User: The target is a bacterial DUF3303 domain-containing protein, and the binder is a nanobody, numbered sequentially along its chain.

Target sequence: MLFLAIFSYSPEDRDDVIQRGMGTGTKHQGVEVKGEWFDISGHRVFRLFEADDEVHLAASVYAWTDLGIAEIIPVMETEKALKFLKRVGTK

Starting nanobody: QVQLQESGGGLVQAGGSLRLSCAASGRTVSELYMGWFRQAPGKEREFVAAIVGSVGYTNYADSVKGRFTISRDNAKNTVYLQMNSLKPEDTAVYYCAAADARYIFAGYDYWGQGTQVTVSS

Predicted complex (target, then binder):
């Protein structure tokens, strides 16, 4: 399942966020990162990723909950969304 | 498919210096986000230093700031850790790690076998 994470942190925590990010060792199992973007002025990191299940998802995100707030949004590629909508709309 | 080989570990007296090397193959260091971690017996692996290969941005653990310097040599496809003013608490197995430079918060994909650094008092 594909997710967009929005991780928001306070301005004073920016250096700690970067240091923890750069110091994250082994990748979390069951999670595949598809994209990552820094919102420089907004003190946020956007991450597009796939997770195998809710446990792998939780394990990858929980480590960050002491430095900021993670919003996790399930998303769907537009083509897949339109296929779903066509199928349910015609039947 | 990146392979990493550490070298340069050894025994050194407190106050001394060592330079660790990490030779990369399979991809160029300019495409990689590379770091050094260390693990002492009975302790968790900890971050030491990292460098973003494309831009040269560096970060250090507080315990090594001012003493250790991470650098790269693109021609040799190698990353270095210059360790100065060594202390007995720096004794550990040092690991080189690498990942795609675009995803610096995702963790490291590739790891070396480690090199032992021992600092005697």
């Amino acid at each position: 399942m594909l997710f967009l994470a929005i991780f928001s942190y306070s301005p004073e925590d920016r250096d700690d966020v970067i240091q923890r990010g750069m110091g994250t060792g082994t990748k979390h199992q069951g999670v595949e990162v598809k994209g990552e973007w820094f919102d420089i002025s907004g003190h946020r990191v956007f991450r597009l990723f796939e997770a195998d299940d809710e446990v792998h998802l939780a394990a990858s995100v929980y480590a960050w909950t002491d430095l900021g707030i993670a919003e996790i949004i399930p998303v769907m590629e537009t083509e897949k969304a339109l296929k779903f909508l066509k199928r349910v709309g015609t039947k | 498919q990146v392979q990493l080989q550490e070298s340069g570990g050894g025994l050194v007296q407190a106050g001394g210096s060592l330079r660790l090397s990490c030779a990369a193959s399979g991809r160029t260091v300019s495409e990689l986000y590379m770091g050094w971690f260390r693990q002492a017996p009975g302790k968790e692996r900890e971050f030491v230093a990292a460098i973003v290969g494309s831009v040269g941005y560096t970060n250090y653990a507080d315990s090594v700031k001012g003493r250790f310097t991470i650098s790269r040599d693109n021609a040799k496809n190698t990353v270095y850790l210059q360790m100065n003013s060594l202390k007995p608490e720096d004794t550990a197995v040092y690991y080189c790690a690498a990942a795609d430079a675009r995803y610096i918060f995702a963790g490291y994909d590739y790891w070396g076998q480690g090199t032992q650094v021992t600092v005697s008092s």

All structures and binding effects here are computed predictions, not measurements. What does I104S do in the binder's CDR3?

Advisor: It brings a large predicted loss. Binder Ile104 makes a backbone hydrogen bond to target Glu36, whereas the serine design cannot be placed reliably on the target. Serine has the same backbone groups, so the bulky hydrophobic side chain may help hold the loop in position. The starting design remains the baseline.

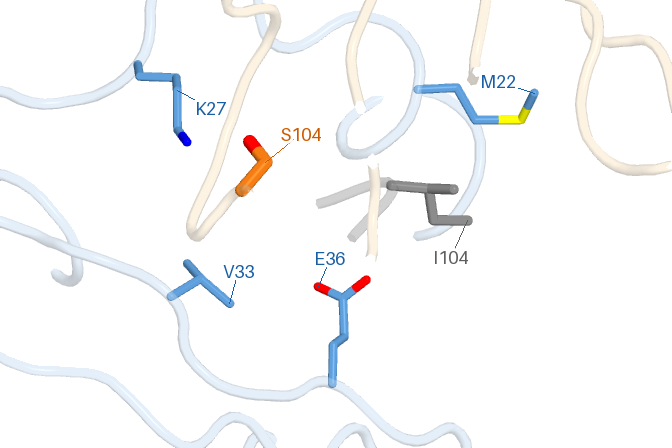
I104S is laid onto the earlier pose, with the old side chain gray, the new one orange, and target Met22, Lys27, Val33 and Glu36 blue. Dashes in these pictures mark polar contacts in a single prediction; the description keeps to bonds found in a majority of the models.

User: What about A106S, in the same loop?

Advisor: This replacement is predicted to improve binding. Binder Ala106 rests against target Val33, while serine hydrogen-bonds to target Arg47, which loses its bond to the backbone of binder Phe105. Binder Tyr103 also gains contact with target Glu36, and binder Ile104 with target Met22. A small hydroxyl group seems to suit this spot beside the arginine. A106S is carried into the baseline.

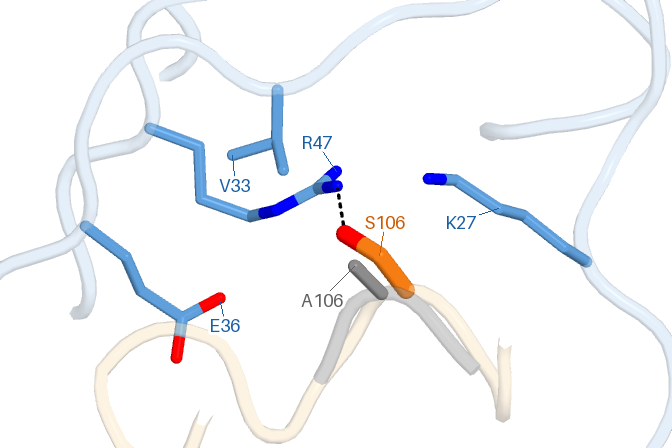
A106S is shown with target Lys27, Val33, Glu36 and Arg47.

User: How does A50P in CDR2 fare?

Advisor: The design is inferior by the score. Proline touches target Met22 just as alanine does, but binder Tyr57 loses target Ile18, and binder Asn59 loses target Gln19 and Met22. New contacts from binder Tyr33 and Phe105 do not compensate. Proline's constrained backbone may disturb the neighboring part of CDR2.

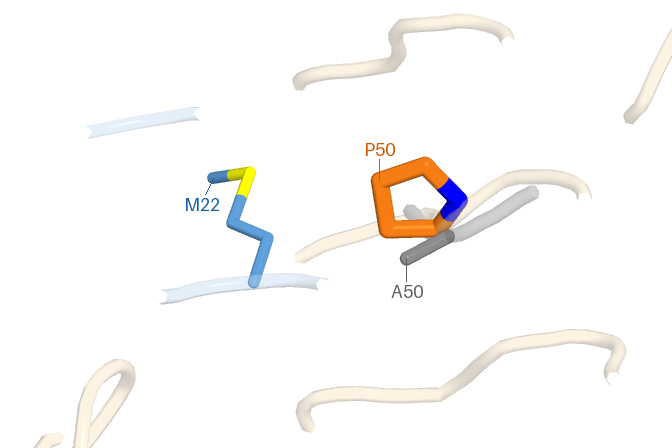
A50P is shown beside target Met22.

User: And Y103H in CDR3?

Advisor: It is expected to reduce affinity sharply. Binder Tyr103 lies along a target strand, across Val33, Lys34, Gly35 and Glu36, and histidine reaches only Val33. Binder Ile104 also loses contact with target Met22. The smaller, more polar ring probably covers this strand less well.

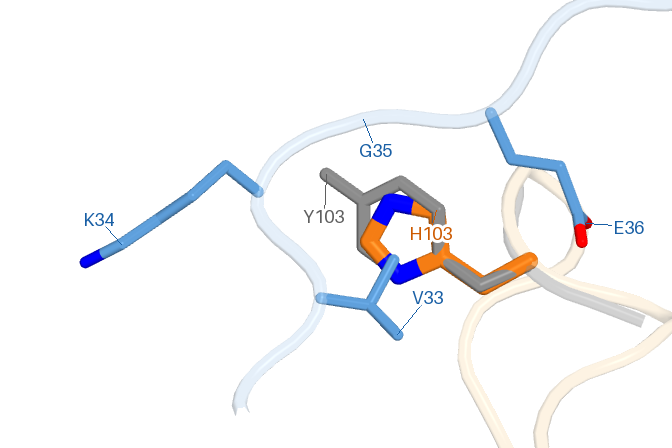
Y103H appears with target Val33, Lys34, Gly35 and Glu36.

User: What happens with the charge reversal R102E next door?

Advisor: The result is a predicted loss. Both arginine and glutamate at binder position 102 only graze target Glu36. Binder Tyr103 gains a hydrogen bond to the backbone of target Lys34, while binder Ile104 loses target Met22. Direct contacts explain little, though a negative charge near target Glu36 may be unfavorable.

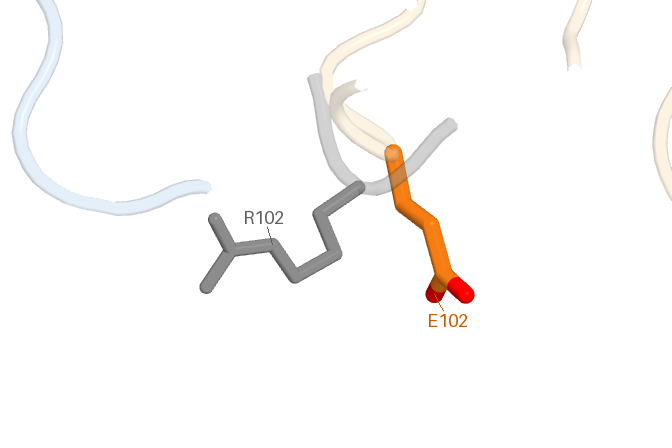
R102E is shown with no target residue near enough to draw.

User: What if that position is neutral, with R102Q?

Advisor: That is also predicted to impair binding. Glutamine likewise stays at the fringe of target Glu36. Binder Tyr33 and Tyr103 gain hydrogen bonds to the target backbone, but binder Arg45 loses its bond to target Thr26, and binder Ile104 and Tyr108 lose their packing against target Met22. Since both replacements remove a positive charge, arginine may contribute through longer-range attraction, or perhaps by supporting the loop's shape.

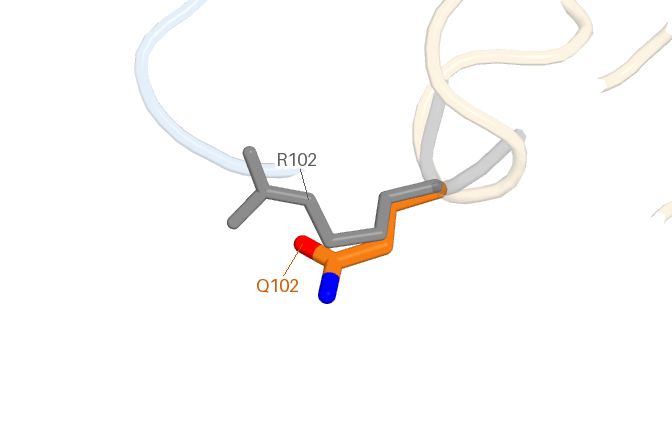
R102Q is shown without target residues, as none lies close enough.

User: What does F105D do in CDR3?

Advisor: This design is far inferior by the score. Binder Phe105 nestles among target Val17, Gly21, Glu36, Phe38, Val45 and Trp64, and its backbone hydrogen-bonds to that glutamate. With aspartate, no dependable binding arrangement emerges. A short, charged side chain would probably leave this largely hydrophobic pocket unfilled and be costly to bury.

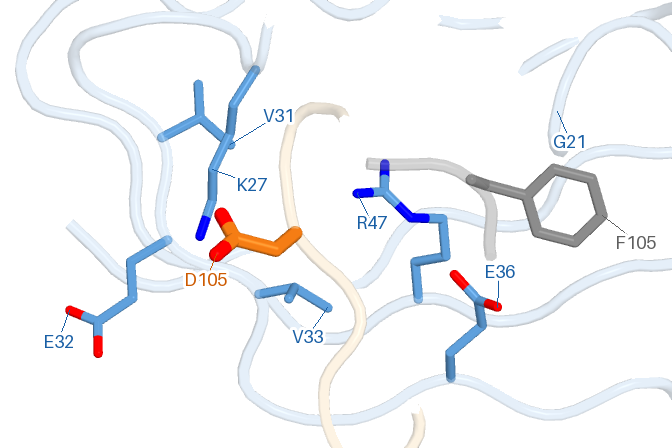
F105D is laid onto the earlier pose, with target Gly21, Lys27, Val31, Glu32, Val33, Glu36 and Arg47.

User: How about G107Q, further along the loop?

Advisor: It is predicted to impair binding severely. Binder Gly107 only skims target Thr24, Gly25 and Lys27, and the glutamine design has no reliable placement. There may be too little room for a side chain, or CDR3 may need a backbone bend that glycine adopts easily.

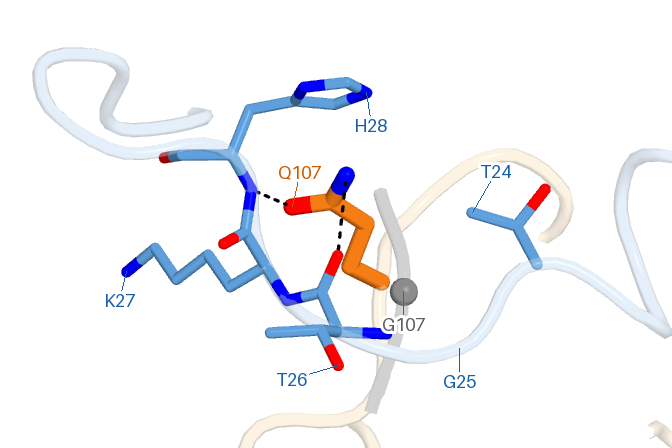
G107Q is shown with target Thr24, Gly25, Thr26, Lys27 and His28.

User: What is the outcome for Y103P?

Advisor: A large loss is predicted. Of the four target strand residues under binder Tyr103, proline keeps only Val33, and a new contact between binder Val52 and target Met22 does not make up for that. Losing the broad ring is a likely cause, and proline may also constrain the loop unfavorably.

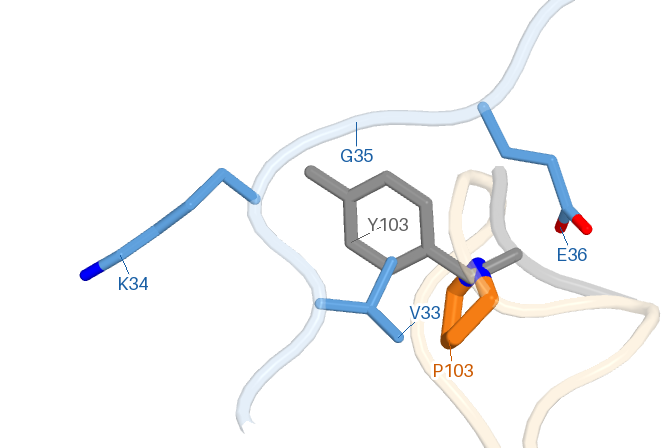
Y103P appears beside target Val33, Lys34, Gly35 and Glu36.

User: And Y103D?

Advisor: It is expected to reduce affinity greatly. Aspartate also retains only target Val33 from tyrosine's contacts. Binder Val52 picks up target Met22, while binder Arg45 loses its hydrogen bond to target Thr26. Besides covering less of the strand, the carboxylate may be repelled by target Glu36.

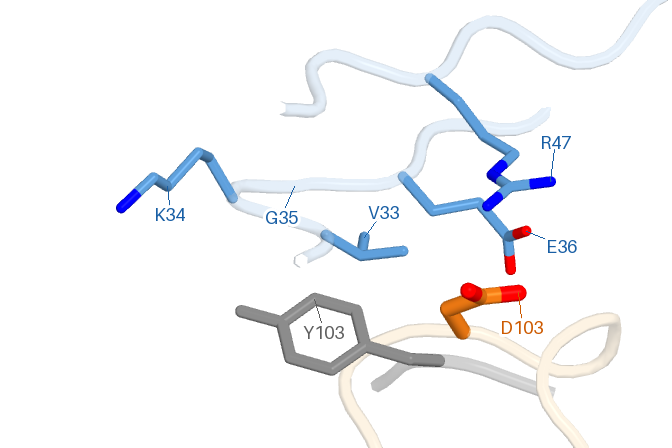
Y103D is shown with target Val33, Lys34, Gly35, Glu36 and Arg47.

User: What does Y57I do in CDR2?

Advisor: By the score, it is far inferior to the baseline. Binder Tyr57 leans on Ile18 and Met22 in a target helix, whereas isoleucine hardly reaches Met22. Binder Phe47 and Ala50 also lose that methionine, and binder Tyr60 loses its backbone hydrogen bond to target Gln19, although binder Tyr33 gains contacts with target Met22. The long aromatic side chain may help seat this whole face against the helix.

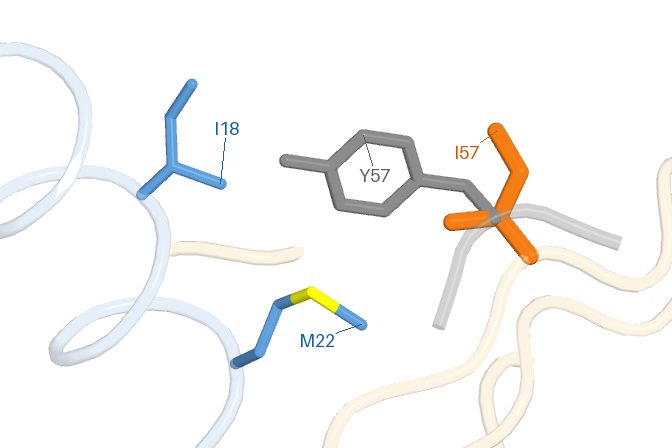
Y57I is shown with target Ile18 and Met22.

User: What does Y33L do in CDR1?

Advisor: It gives a predicted gain. In the baseline, binder Tyr33 only brushes target Gly21 and Met22, while leucine settles against Met22. Binder Phe105 adds contact with target Arg47, and binder Arg45 loses its hydrogen bond to target Thr26. A compact hydrophobic side chain appears to fit the methionine more closely. The baseline now carries Y33L and A106S.

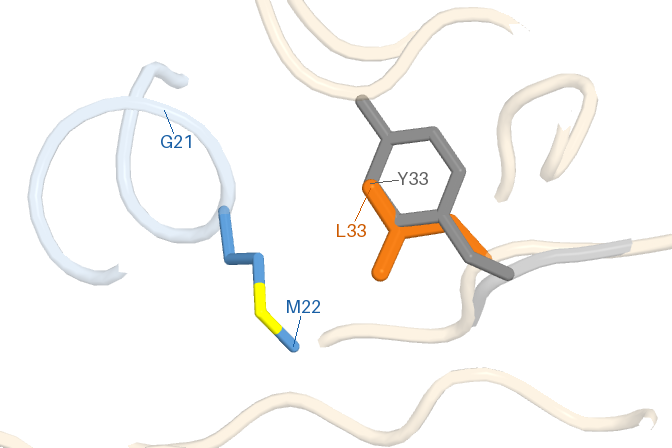
Y33L is shown with target Gly21 and Met22.

User: How does S106Y in CDR3 compare with that baseline?

Advisor: It is expected to reduce affinity. Tyrosine touches target Lys27, Val31, Glu32 and Val33, and hydrogen-bonds to the backbone of Val31 and Glu32. However, target Arg47 loses both its bond to binder Ser106 and its contact with binder Phe105. The arrangement around that arginine seems to be worth more than the added surface.

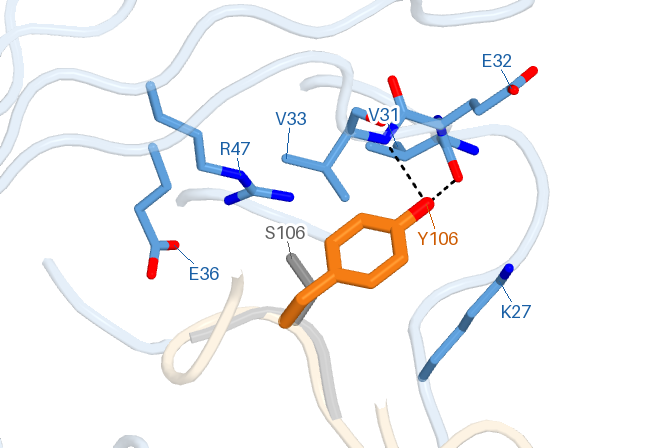
S106Y appears among target Lys27, Val31, Glu32, Val33, Glu36 and Arg47.

User: What about D109S, near the end of CDR3?

Advisor: Predicted binding is essentially unchanged. Binder Asp109 forms a salt bridge with target Lys27, which serine scarcely contacts. Binder Tyr108 gains a backbone-to-backbone hydrogen bond with that lysine and binder Trp111 reaches target Thr26, while binder Phe105 loses target Arg47. These shifts may cancel, or the salt bridge may contribute little. The baseline keeps Asp109.

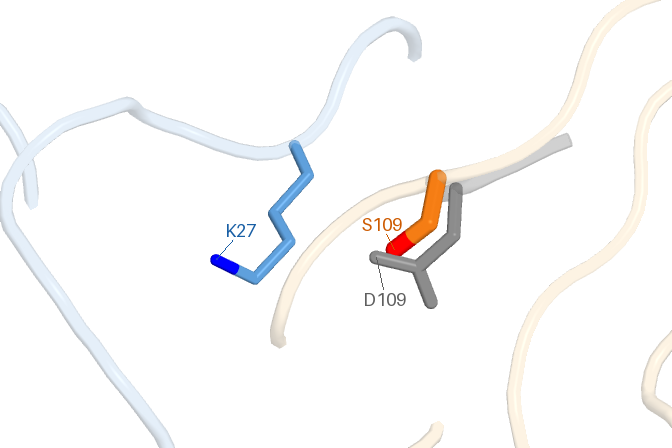
D109S is shown beside target Lys27.

User: How does N59F in CDR2 turn out?

Advisor: This replacement is predicted to impair binding. Binder Asn59 contacts target Gln19 and Met22, while phenylalanine contacts target Ile18 and Met22. Binder Tyr57 loses exactly those two partners, which suggests that the rings compete for one patch of helix. Binder Phe37 also loses target Thr24.

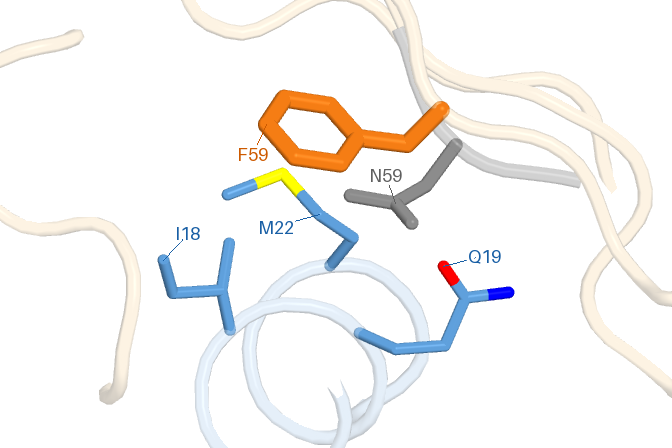
N59F is shown with target Ile18, Gln19 and Met22.

User: What happens with Y103A?

Advisor: The design is inferior by the score. Alanine keeps only target Glu36 from the stretch that binder Tyr103 covers, and binder Phe105 loses target Arg47. This again points to the value of a broad ring. The loss is milder than with histidine, proline or aspartate, perhaps because alanine adds no polarity or backbone constraint, though those designs are compared with an earlier baseline.

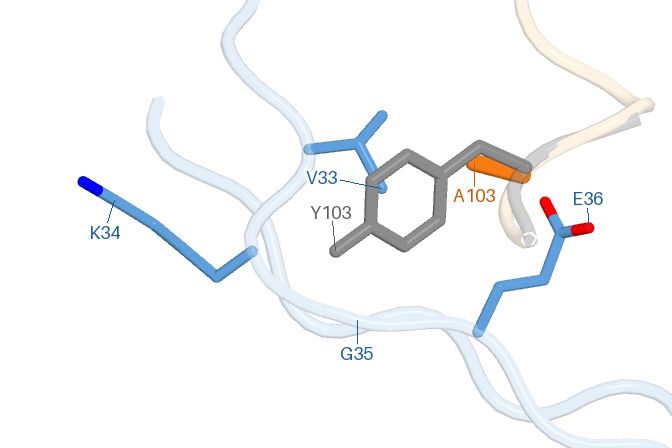
Y103A appears with target Val33, Lys34, Gly35 and Glu36.

User: And I51E in CDR2?

Advisor: It is about level with the baseline by the score. Neither isoleucine nor glutamate does more than graze target Met22, although binder Val52 gains contact with it. The side chain probably lies outside the main binding surface, where a charge is tolerated. The baseline retains Ile51.

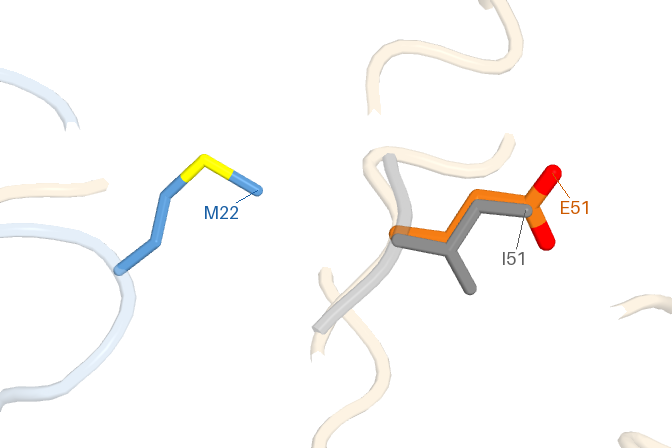
I51E is shown near target Met22.

User: What does Y103F do?

Advisor: Affinity is expected to stay about the same. Phenylalanine covers target Val33, Lys34, Gly35 and Glu36 just as tyrosine does. This suggests that the six-membered aromatic ring does the work and the hydroxyl is dispensable. Tyr103 stays in the baseline.

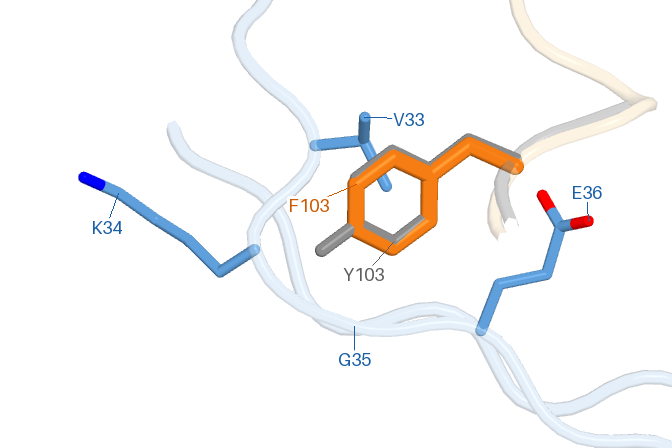
Y103F is shown along target Val33, Lys34, Gly35 and Glu36.

User: How about I104E beside it?

Advisor: That brings a large predicted loss. Glutamate preserves the backbone hydrogen bond to target Glu36 but gives up isoleucine's contact with target Met22. Binder Phe37, Tyr103 and Phe105 lose target Thr24, Glu36 and Val17, respectively, while binder Val52 gains target Met22 and binder Phe105 gains target Ile18. Together with I104S, this suggests that the position needs a hydrophobic side chain as well as its backbone bond.

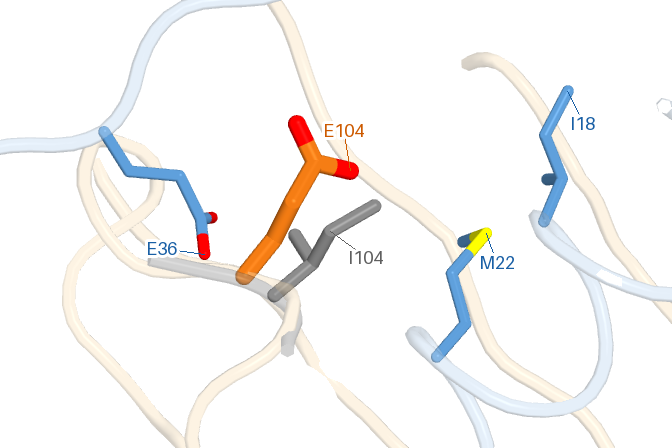
I104E is shown with target Ile18, Met22 and Glu36.

User: Which design is best overall, and what does this target want from a binder?

Advisor: The design carrying Y33L and A106S is best. It is far superior to the start by the score, and its interface is predicted with confidence.

Final sequence: QVQLQESGGGLVQAGGSLRLSCAASGRTVSELLMGWFRQAPGKEREFVAAIVGSVGYTNYADSVKGRFTISRDNAKNTVYLQMNSLKPEDTAVYYCAAADARYIFSGYDYWGQGTQVTVSS

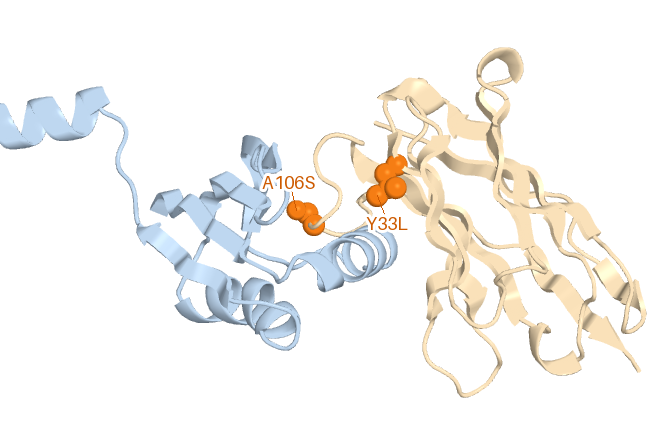
The final complex is shown with the target pale blue, the binder pale orange, and the side chains that differ from the start as orange spheres.

The predictions favor a hydrophobic core in the binder's CDR3. This means tyrosine or phenylalanine at 103 across the target strand from Val33 to Glu36, isoleucine at 104 against target Met22, and phenylalanine at 105 in the pocket lined by target Val17, Phe38, Val45 and Trp64. Around that core, they favor arginine at binder position 102, a small serine at 106 to bond with target Arg47, and glycine at 107.

Target Met22 is the other focus, surrounded by binder Leu33, Phe47, Ala50, Tyr57, Asn59 and Tyr108. Here the predictions favor a compact hydrophobic residue at 33, an aromatic ring at 57 and a modest side chain at 59. Binder Ile51 and Asp109 each tolerate the one replacement tried.

The predictions argue against serine or acidic residues in place of the core's hydrophobic side chains, histidine or alanine at binder position 103, proline at 50 or 103, and added bulk at 59, 106 or 107, even where a larger side chain makes more contacts.